# A nanobody against an ABM domain protein from Rhodobacterales

Target, an ABM domain-containing protein: MSKHVAEIVTFKLADGVSPADFTALMQRTEGFVRAQDGFVTRQLSQSEDGSWTDYVVWKDMATAQKVAQEFMQQDFTPEVMAAIAPDSASMRHEEVLWQMAP

Starting nanobody: QVQLVESGGGLVQAGGSLRLSCTASGYEKDYFLEAWYRQAPGKERELVAAIAVNGRTFYADSVKGRFTISRDNTKNTVSLQMDSLKPEDTAVYYCNAQDFDIPRSDFEFFWGQGTQVTVSS

Modelled complex:
Amino acid sequence: MSKHVAEIVTFKLADGVSPADFTALMQRTEGFVRAQDGFVTRQLSQSEDGSWTDYVVWKDMATAQKVAQEFMQQDFTPEVMAAIAPDSASMRHEEVLWQMAP
Amino acid sequence: QVQLVESGGGLVQAGGSLRLSCTASGYEKDYFLEAWYRQAPGKERELVAAIAVNGRTFYADSVKGRFTISRDNTKNTVSLQMDSLKPEDTAVYYCNAQDFDIPRSDFEFFWGQGTQVTVSS
Repeated sequence: MSKHVAEIVTFKLADGVSPADFTALMQRTEGFVRAQDGFVTRQLSQSEDGSWTDYVVWKDMATAQKVAQEFMQQDFTPEVMAAIAPDSASMRHEEVLWQMAP
Repeated sequence: QVQLVESGGGLVQAGGSLRLSCTASGYEKDYFLEAWYRQAPGKERELVAAIAVNGRTFYADSVKGRFTISRDNTKNTVSLQMDSLKPEDTAVYYCNAQDFDIPRSDFEFFWGQGTQVTVSS
């Protein structure tokens, strides 16, 4: 019995990377993420202190782990990593206990 | 346990070349991304070049066409060939390795101690 997993990545942008340019860069990952069997939802947000959150829901932890490994093989990934300030990124996974949608 | 050791820095005249090398020890694996950063006096540390585990490379616009990053997996070495050096390239250059630790579900970052590159006019 699998439960949805929230994958929560927080980070800051590298110097010289604008929010608009970073958003456009992350939108290049859409096709890859949308194609994953087990993708549920995704949102990218920024807080007032300049911290960013990439929040993805997967159908289970096995999916999250498989996608993380495959993401590291994609053509866009070096650009994404270079746009993130070093030592600023962290990831956590949380069991989704409740979801609500319109 | 992971140690990154840079070498190859020094003083060179404008127009000259240097080759930096970075050797990883204490843990033998392919890191997802290996990179060179630099920090000039009074400035923030900035990415210069990176090479991913699949061989894909990335360069800052300021060094594109002049610098080349490469990796020798048999020696666990990442190198930065710097040609057509300018005084603006003067900085401490840091080797960096990045990976993702799946069991820990977190990112890993490793830094070298840095090597000084000084380009005189």

The site combined a helical face, including the target's M72, Q73, P78, M81 and A82, with strand residues such as V9 and M91 and with loops bearing D75, P86 and D87. At the start, the binder's CDR1 lay against M72 and M81, CDR2 covered residues from Q73 to A82, and CDR3 reached the strands and Q65. Framework residues also took part, notably at A82 and P86.

All structures and binding effects described here were computed, and none was measured in a laboratory. Residues are numbered sequentially along each chain, not by an antibody scheme.

## CDR2 and the turn between the helices

The first variant, A52→N in CDR2, gave a large predicted gain and became the running best. Alanine had only grazed the target's P78. Asparagine rested against that proline and formed hydrogen bonds to the backbone of M72 and Q74, while the binder's L33 gained contact with M81. Where a helix ends, backbone groups are often left without partners, and a short amide probably suited those exposed here.

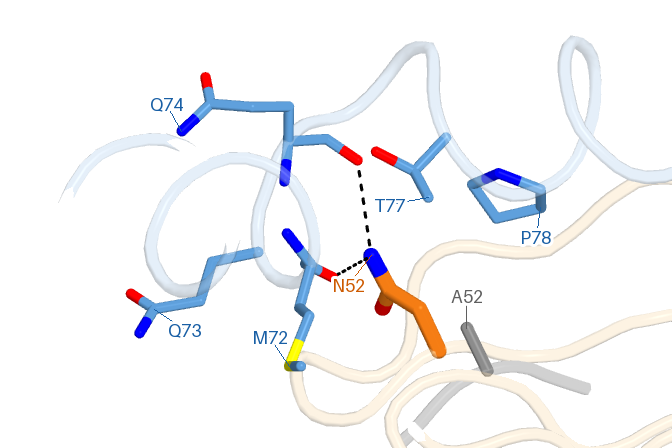
A52→N near the target's M72, Q73, Q74, T77 and P78, with the old side chain in gray, the new one in orange and target residues in blue. Dashes in these pictures mark polar contacts in a single prediction; the description keeps to bonds found in a majority of the models.

With V53→W at the next CDR2 position, the modelled interaction became much weaker. Valine and tryptophan both lay against the target's Q73, so the large indole found no new partner. It may have been hard to accommodate, but the contacts did not explain so large a loss.

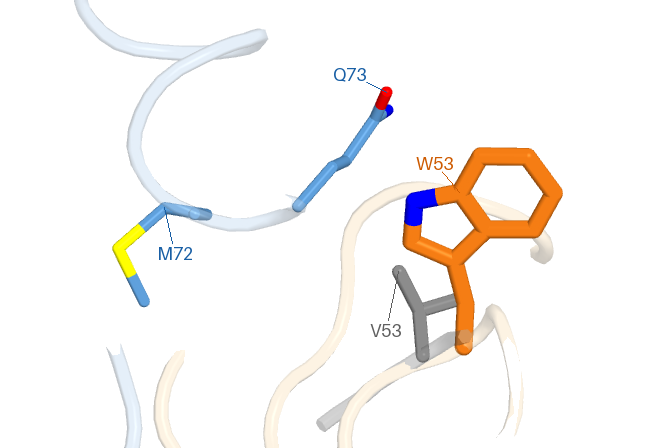
V53→W beside the target's M72 and Q73.

N52→H was predicted to be strongly deleterious. Histidine still touched the target's P78 but lost the hydrogen bonds to the M72 and Q74 backbone. The binder's N54 and R56 also lost packing against Q73 and P78, respectively, although I102 gained Q69. The bulkier ring apparently could not place its polar atoms where the amide had.

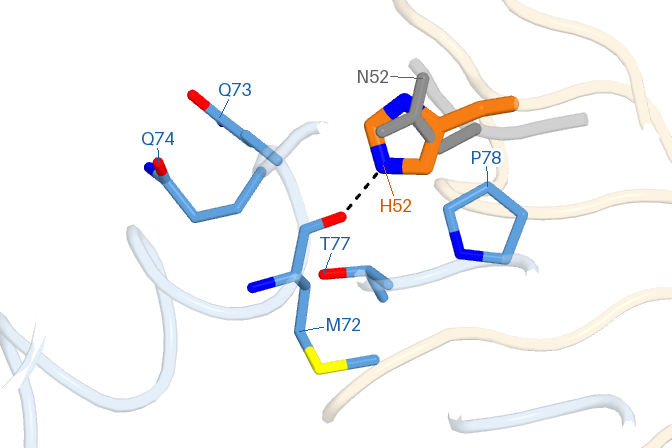
N52→H with the target's M72, Q73, Q74, T77 and P78.

## The strand face and the edges of the site

F107→L in CDR3 made the nanobody less likely to bind, by the model. Leucine covered the same target residues as phenylalanine, A89, S90 and M91. A flat ring might have fitted this surface better in this design, though the contacts themselves revealed no cause.

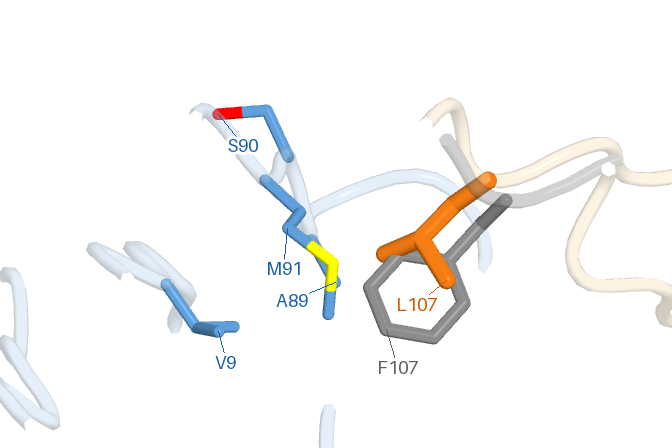
F107→L against the target's V9, A89, S90 and M91.

The variant A50→G/N54→L/F109→L, spanning CDR2 and CDR3, was far inferior by the score. It could not be placed reliably on the target, so its contacts were unknown. In the running best, A50 had been at the fringe of the target's P78, F109 had brushed D87 and A89, and N54 had hydrogen-bonded to the Q73 backbone. Leucine's side chain cannot make such a bond, and glycine can loosen a fold, but no single replacement could be blamed.

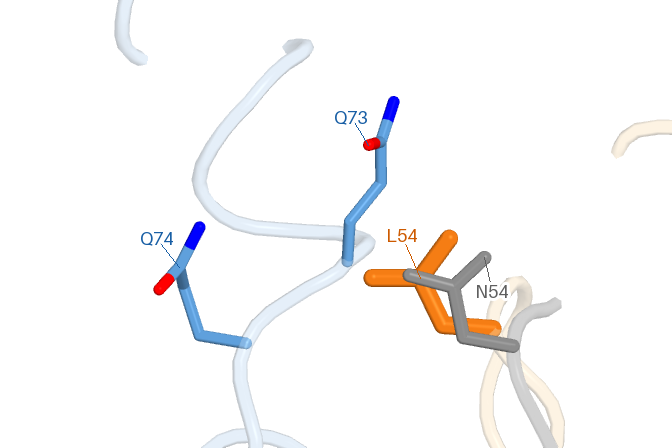
N54→L near the target's Q73 and Q74, with the variant laid onto the earlier design's pose.

## Around D75 and H93

R56→H in CDR2 was predicted to be beneficial and was carried forward. Arginine had lain against the target's D75 and P78, forming a salt bridge with D75. Histidine gave up the bridge, kept both neighbours and added Q74. The binder's N52 gained a hydrogen bond to the Q73 backbone, while N54 lost its packing on that residue. Exposed salt bridges often contribute little because water competes for both charges, and a compact side chain may have fitted this turn better.

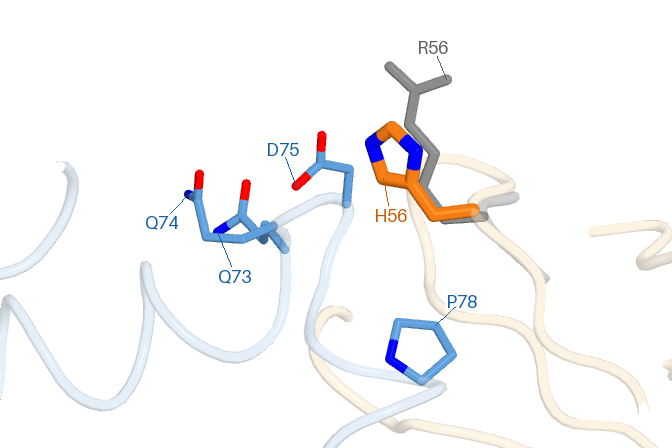
R56→H alongside the target's Q73, Q74, D75 and P78.

S105→D in CDR3 was predicted to be neutral and was not kept. Serine had made only slight contact with the target's M91 and H93. Aspartate settled against R92 and H93 and hydrogen-bonded to both the backbone and side chain of H93. The cost of stripping water from a carboxylate may have cancelled the value of these bonds.

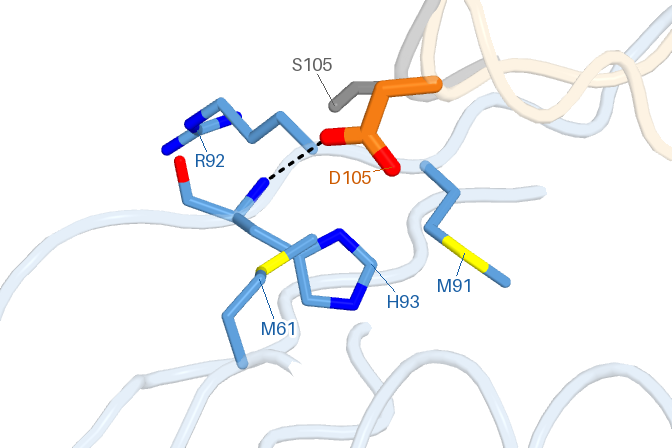
S105→D near the target's M61, M91, R92 and H93.

Combining H56→S/S105→D/D106→R left the modelled interaction about as strong as in the running best. S56 hydrogen-bonded to the target's D75 and stayed against P78 but no longer reached Q74. D105 repeated its bonds to H93. In CDR3, D106 had skimmed S90 and M91, whereas R106 had no lasting partner. A ring thus seemed dispensable at position 56, although opposing effects could have been hidden in the combination.

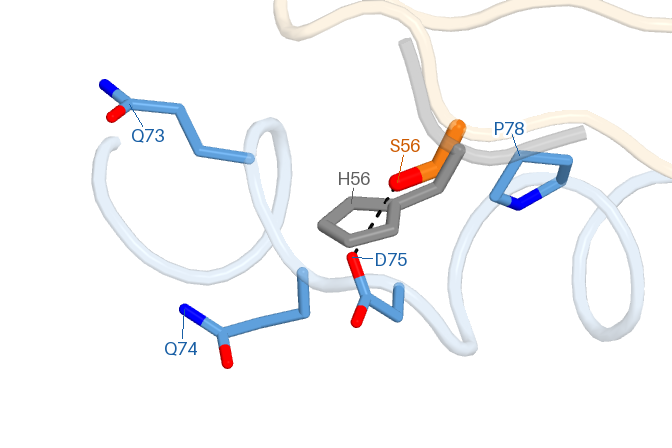
H56→S with the target's Q73, Q74, D75 and P78.

## The helical face

Y31→N/N54→R/D106→R, with a replacement in each CDR, was superior by the score and became the running best. Y31 had made no persistent contact, but N31 formed a hydrogen bond to the backbone of the target's Q69. R54 exchanged asparagine's bond to the Q73 backbone for one to the side chain, and also lay along that residue. R106 merely brushed M91.

Elsewhere, the binder's F100 gained F71 and M81, and I102 gained A64, while N52 lost its bond to the Q73 backbone and F109 drew away from D87. The pattern suggested closer seating on the helices, but the predicted gain could not be divided among the replacements.

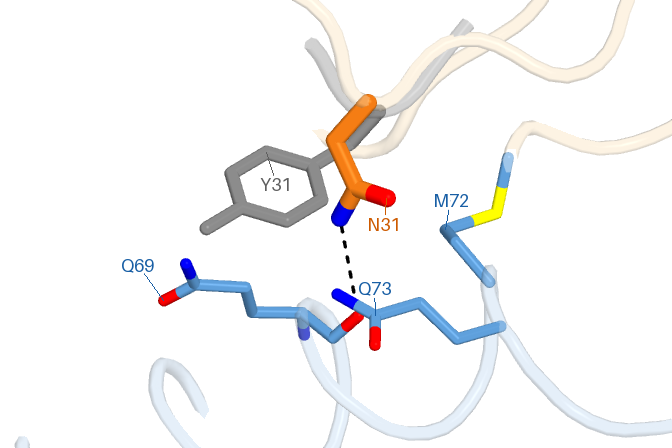
Y31→N near the target's Q69, M72 and Q73.

F58→H in CDR2 brought neither a predicted gain nor a loss, and phenylalanine was retained. Both rings lay across the target's P78, E79 and A82. This partly polar patch seemed to accept a flat side chain whether or not it was strongly hydrophobic.

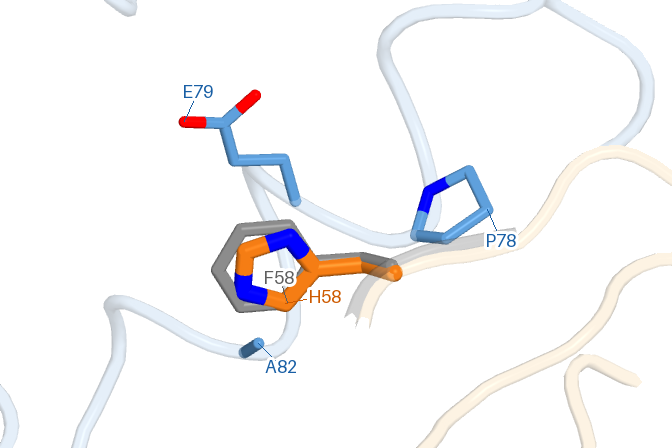
F58→H over the target's P78, E79 and A82.

After F100→V in CDR3, the nanobody was about equally likely to bind, by the model, and the running best stood. Phenylalanine had touched the target's A68, F71, M72 and M81, whereas valine touched M91 instead. The contacts did not explain why surrendering so much hydrophobic packing cost so little.

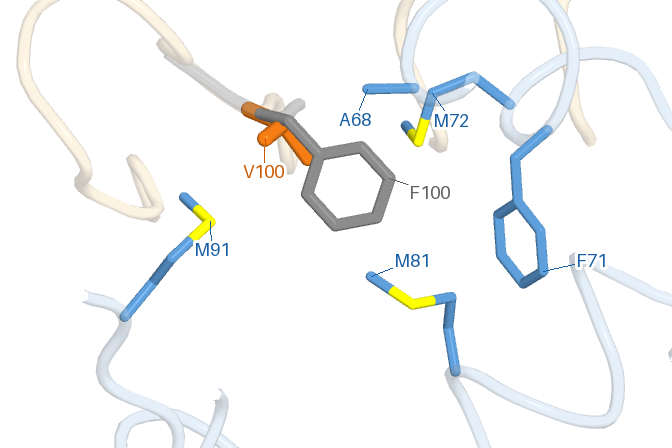
F100→V among the target's A68, F71, M72, M81 and M91.

## CDR3 between helix and strand

The CDR3 variant Q98→R/I102→L/F109→N was predicted to be neutral and was set aside. Q98 had been only marginally in contact with the target's M72 and M81, while R98 lay against M81 and hydrogen-bonded to its backbone. L102 kept isoleucine's partners, A64, Q65, A68, M91 and H93, and added M61. N109 replaced a glancing contact near P86 and D87 with a hydrogen bond to D87. Against these additions, the binder's F100 lost M81. Either branched aliphatic residue appeared able to span helix and strand from position 102.

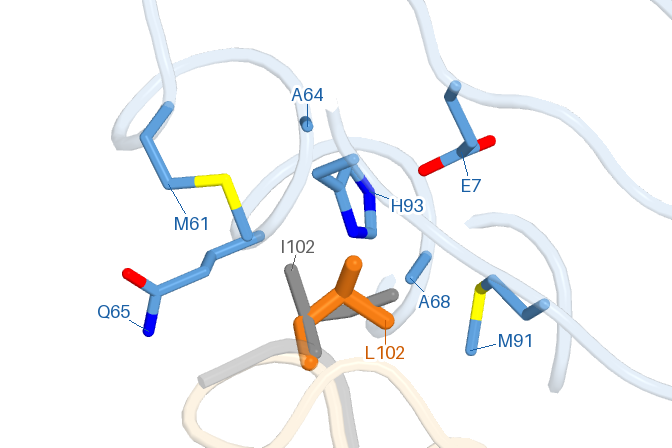
I102→L among the target's E7, M61, A64, Q65, A68, M91 and H93.

Q98→R alone also scored level with the running best and was not adopted. Arginine again reached the target's M81 and bonded to its backbone, where glutamine had scarcely engaged. Immobilizing a long, flexible side chain may have cost as much as the contact returned.

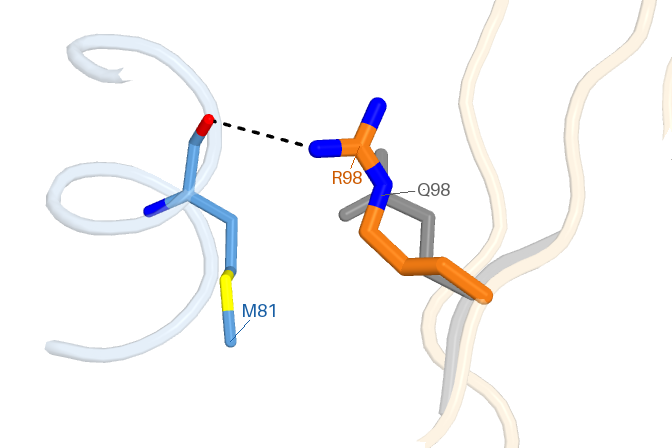
Q98→R beside the target's M81.

F107→L, now tried on the current running best, left the modelled interaction essentially unchanged, and phenylalanine stayed. Leucine kept the target's A89, S90 and M91 but missed V9, which the ring reached in this design. The same replacement had earlier been a predicted loss, so its effect apparently depended on the rest of the binder, in a way the contacts did not clarify.

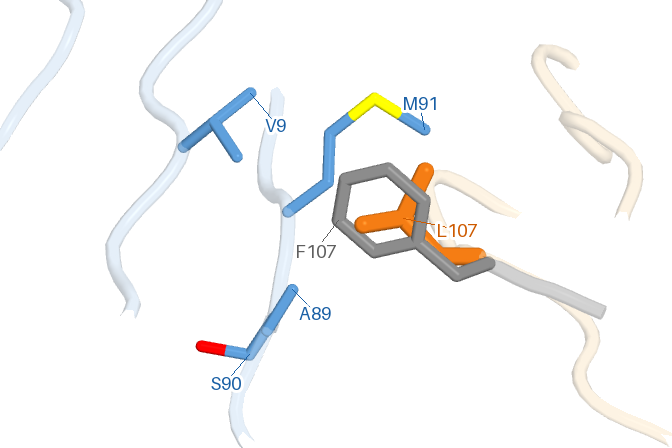
F107→L with the target's V9, A89, S90 and M91.

## The Q74 and D87 loops

N52→Q in CDR2 produced a large predicted loss. Glutamine still lay against the target's Q73 and P78 and bonded to the Q74 backbone, but its other backbone partner shifted from M72 to Q73. The binder's H56 lost Q74 and P78, and F100 lost M81, although I102 gained Q69. The extra methylene probably displaced neighbouring residues. Together with alanine and histidine, this suggested that the position needed both the right polar group and the right length.

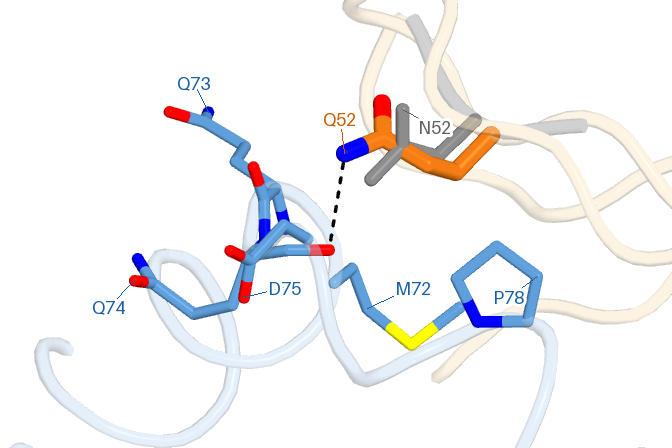
N52→Q near the target's M72, Q73, Q74, D75 and P78.

F109→N in CDR3, on its own, was predicted to be neutral and was not retained. Phenylalanine had only skirted the target's P86 and D87. Asparagine hydrogen-bonded to D87, and the binder's Q98 gained contact with M81. At this edge of the site, the new bond may simply have replaced one to water.

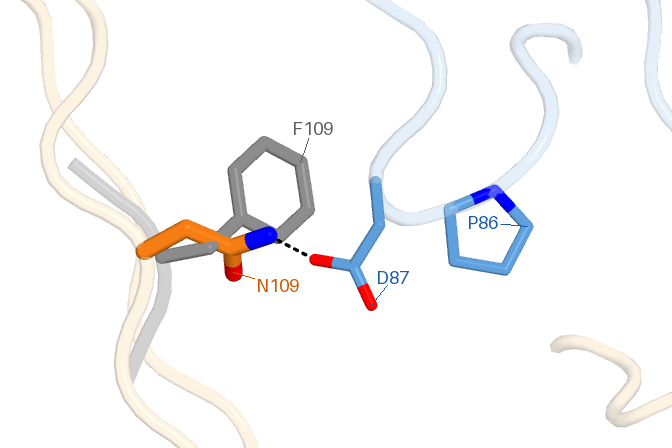
F109→N beside the target's P86 and D87.

## What the target wants from a binder

The best design overall carried Y31→N/A52→N/N54→R/R56→H/D106→R. It was far more likely to bind than the starting nanobody, by the model, and its interface was predicted with confidence.

Final nanobody: QVQLVESGGGLVQAGGSLRLSCTASGYEKDNFLEAWYRQAPGKERELVAAINVRGHTFYADSVKGRFTISRDNTKNTVSLQMDSLKPEDTAVYYCNAQDFDIPRSRFEFFWGQGTQVTVSS

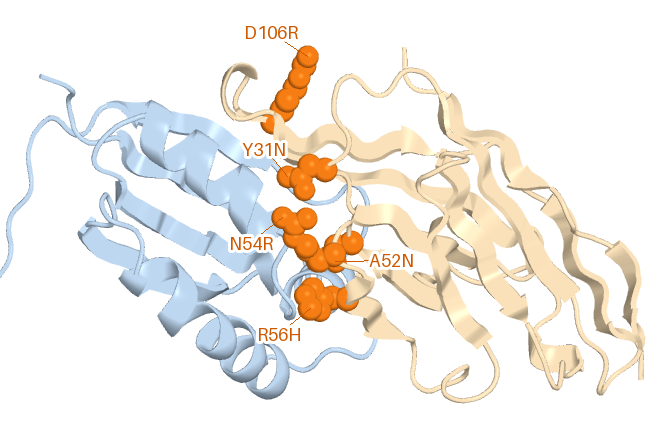
The final complex, with the target in pale blue, the binder in pale orange and side chains that differ from the start as orange spheres.

Above all, the predictions favored asparagine at binder position 52, bonded to the target's M72 and Q74 backbone and resting on P78. Nearby, they preferred valine to tryptophan at 53 and histidine to arginine at 56, despite the negative charge of D75. N31 at the Q69 backbone and R54 at Q73 were favored only as a set with R106.

Around these polar contacts lay a largely hydrophobic layer. The binder's L33 and F100 covered the target's M81, F58 lay over P78 and A82, I102 bridged helix and strand, F107 covered V9 and M91, and the framework's L47, Y37 and W111 met A82 and P86. The model was more permissive here, accepting histidine at 58 and valine at 100, though leucine at 107 was tolerated in only one background.

The predictions argued against larger side chains at 52 and 53 and against combining G50, L54 and L109. They offered no reward for extra hydrogen bonds from positions 98, 105 or 109. A precise fit to the backbone around M72 and Q74 appeared to matter more than adding contacts elsewhere.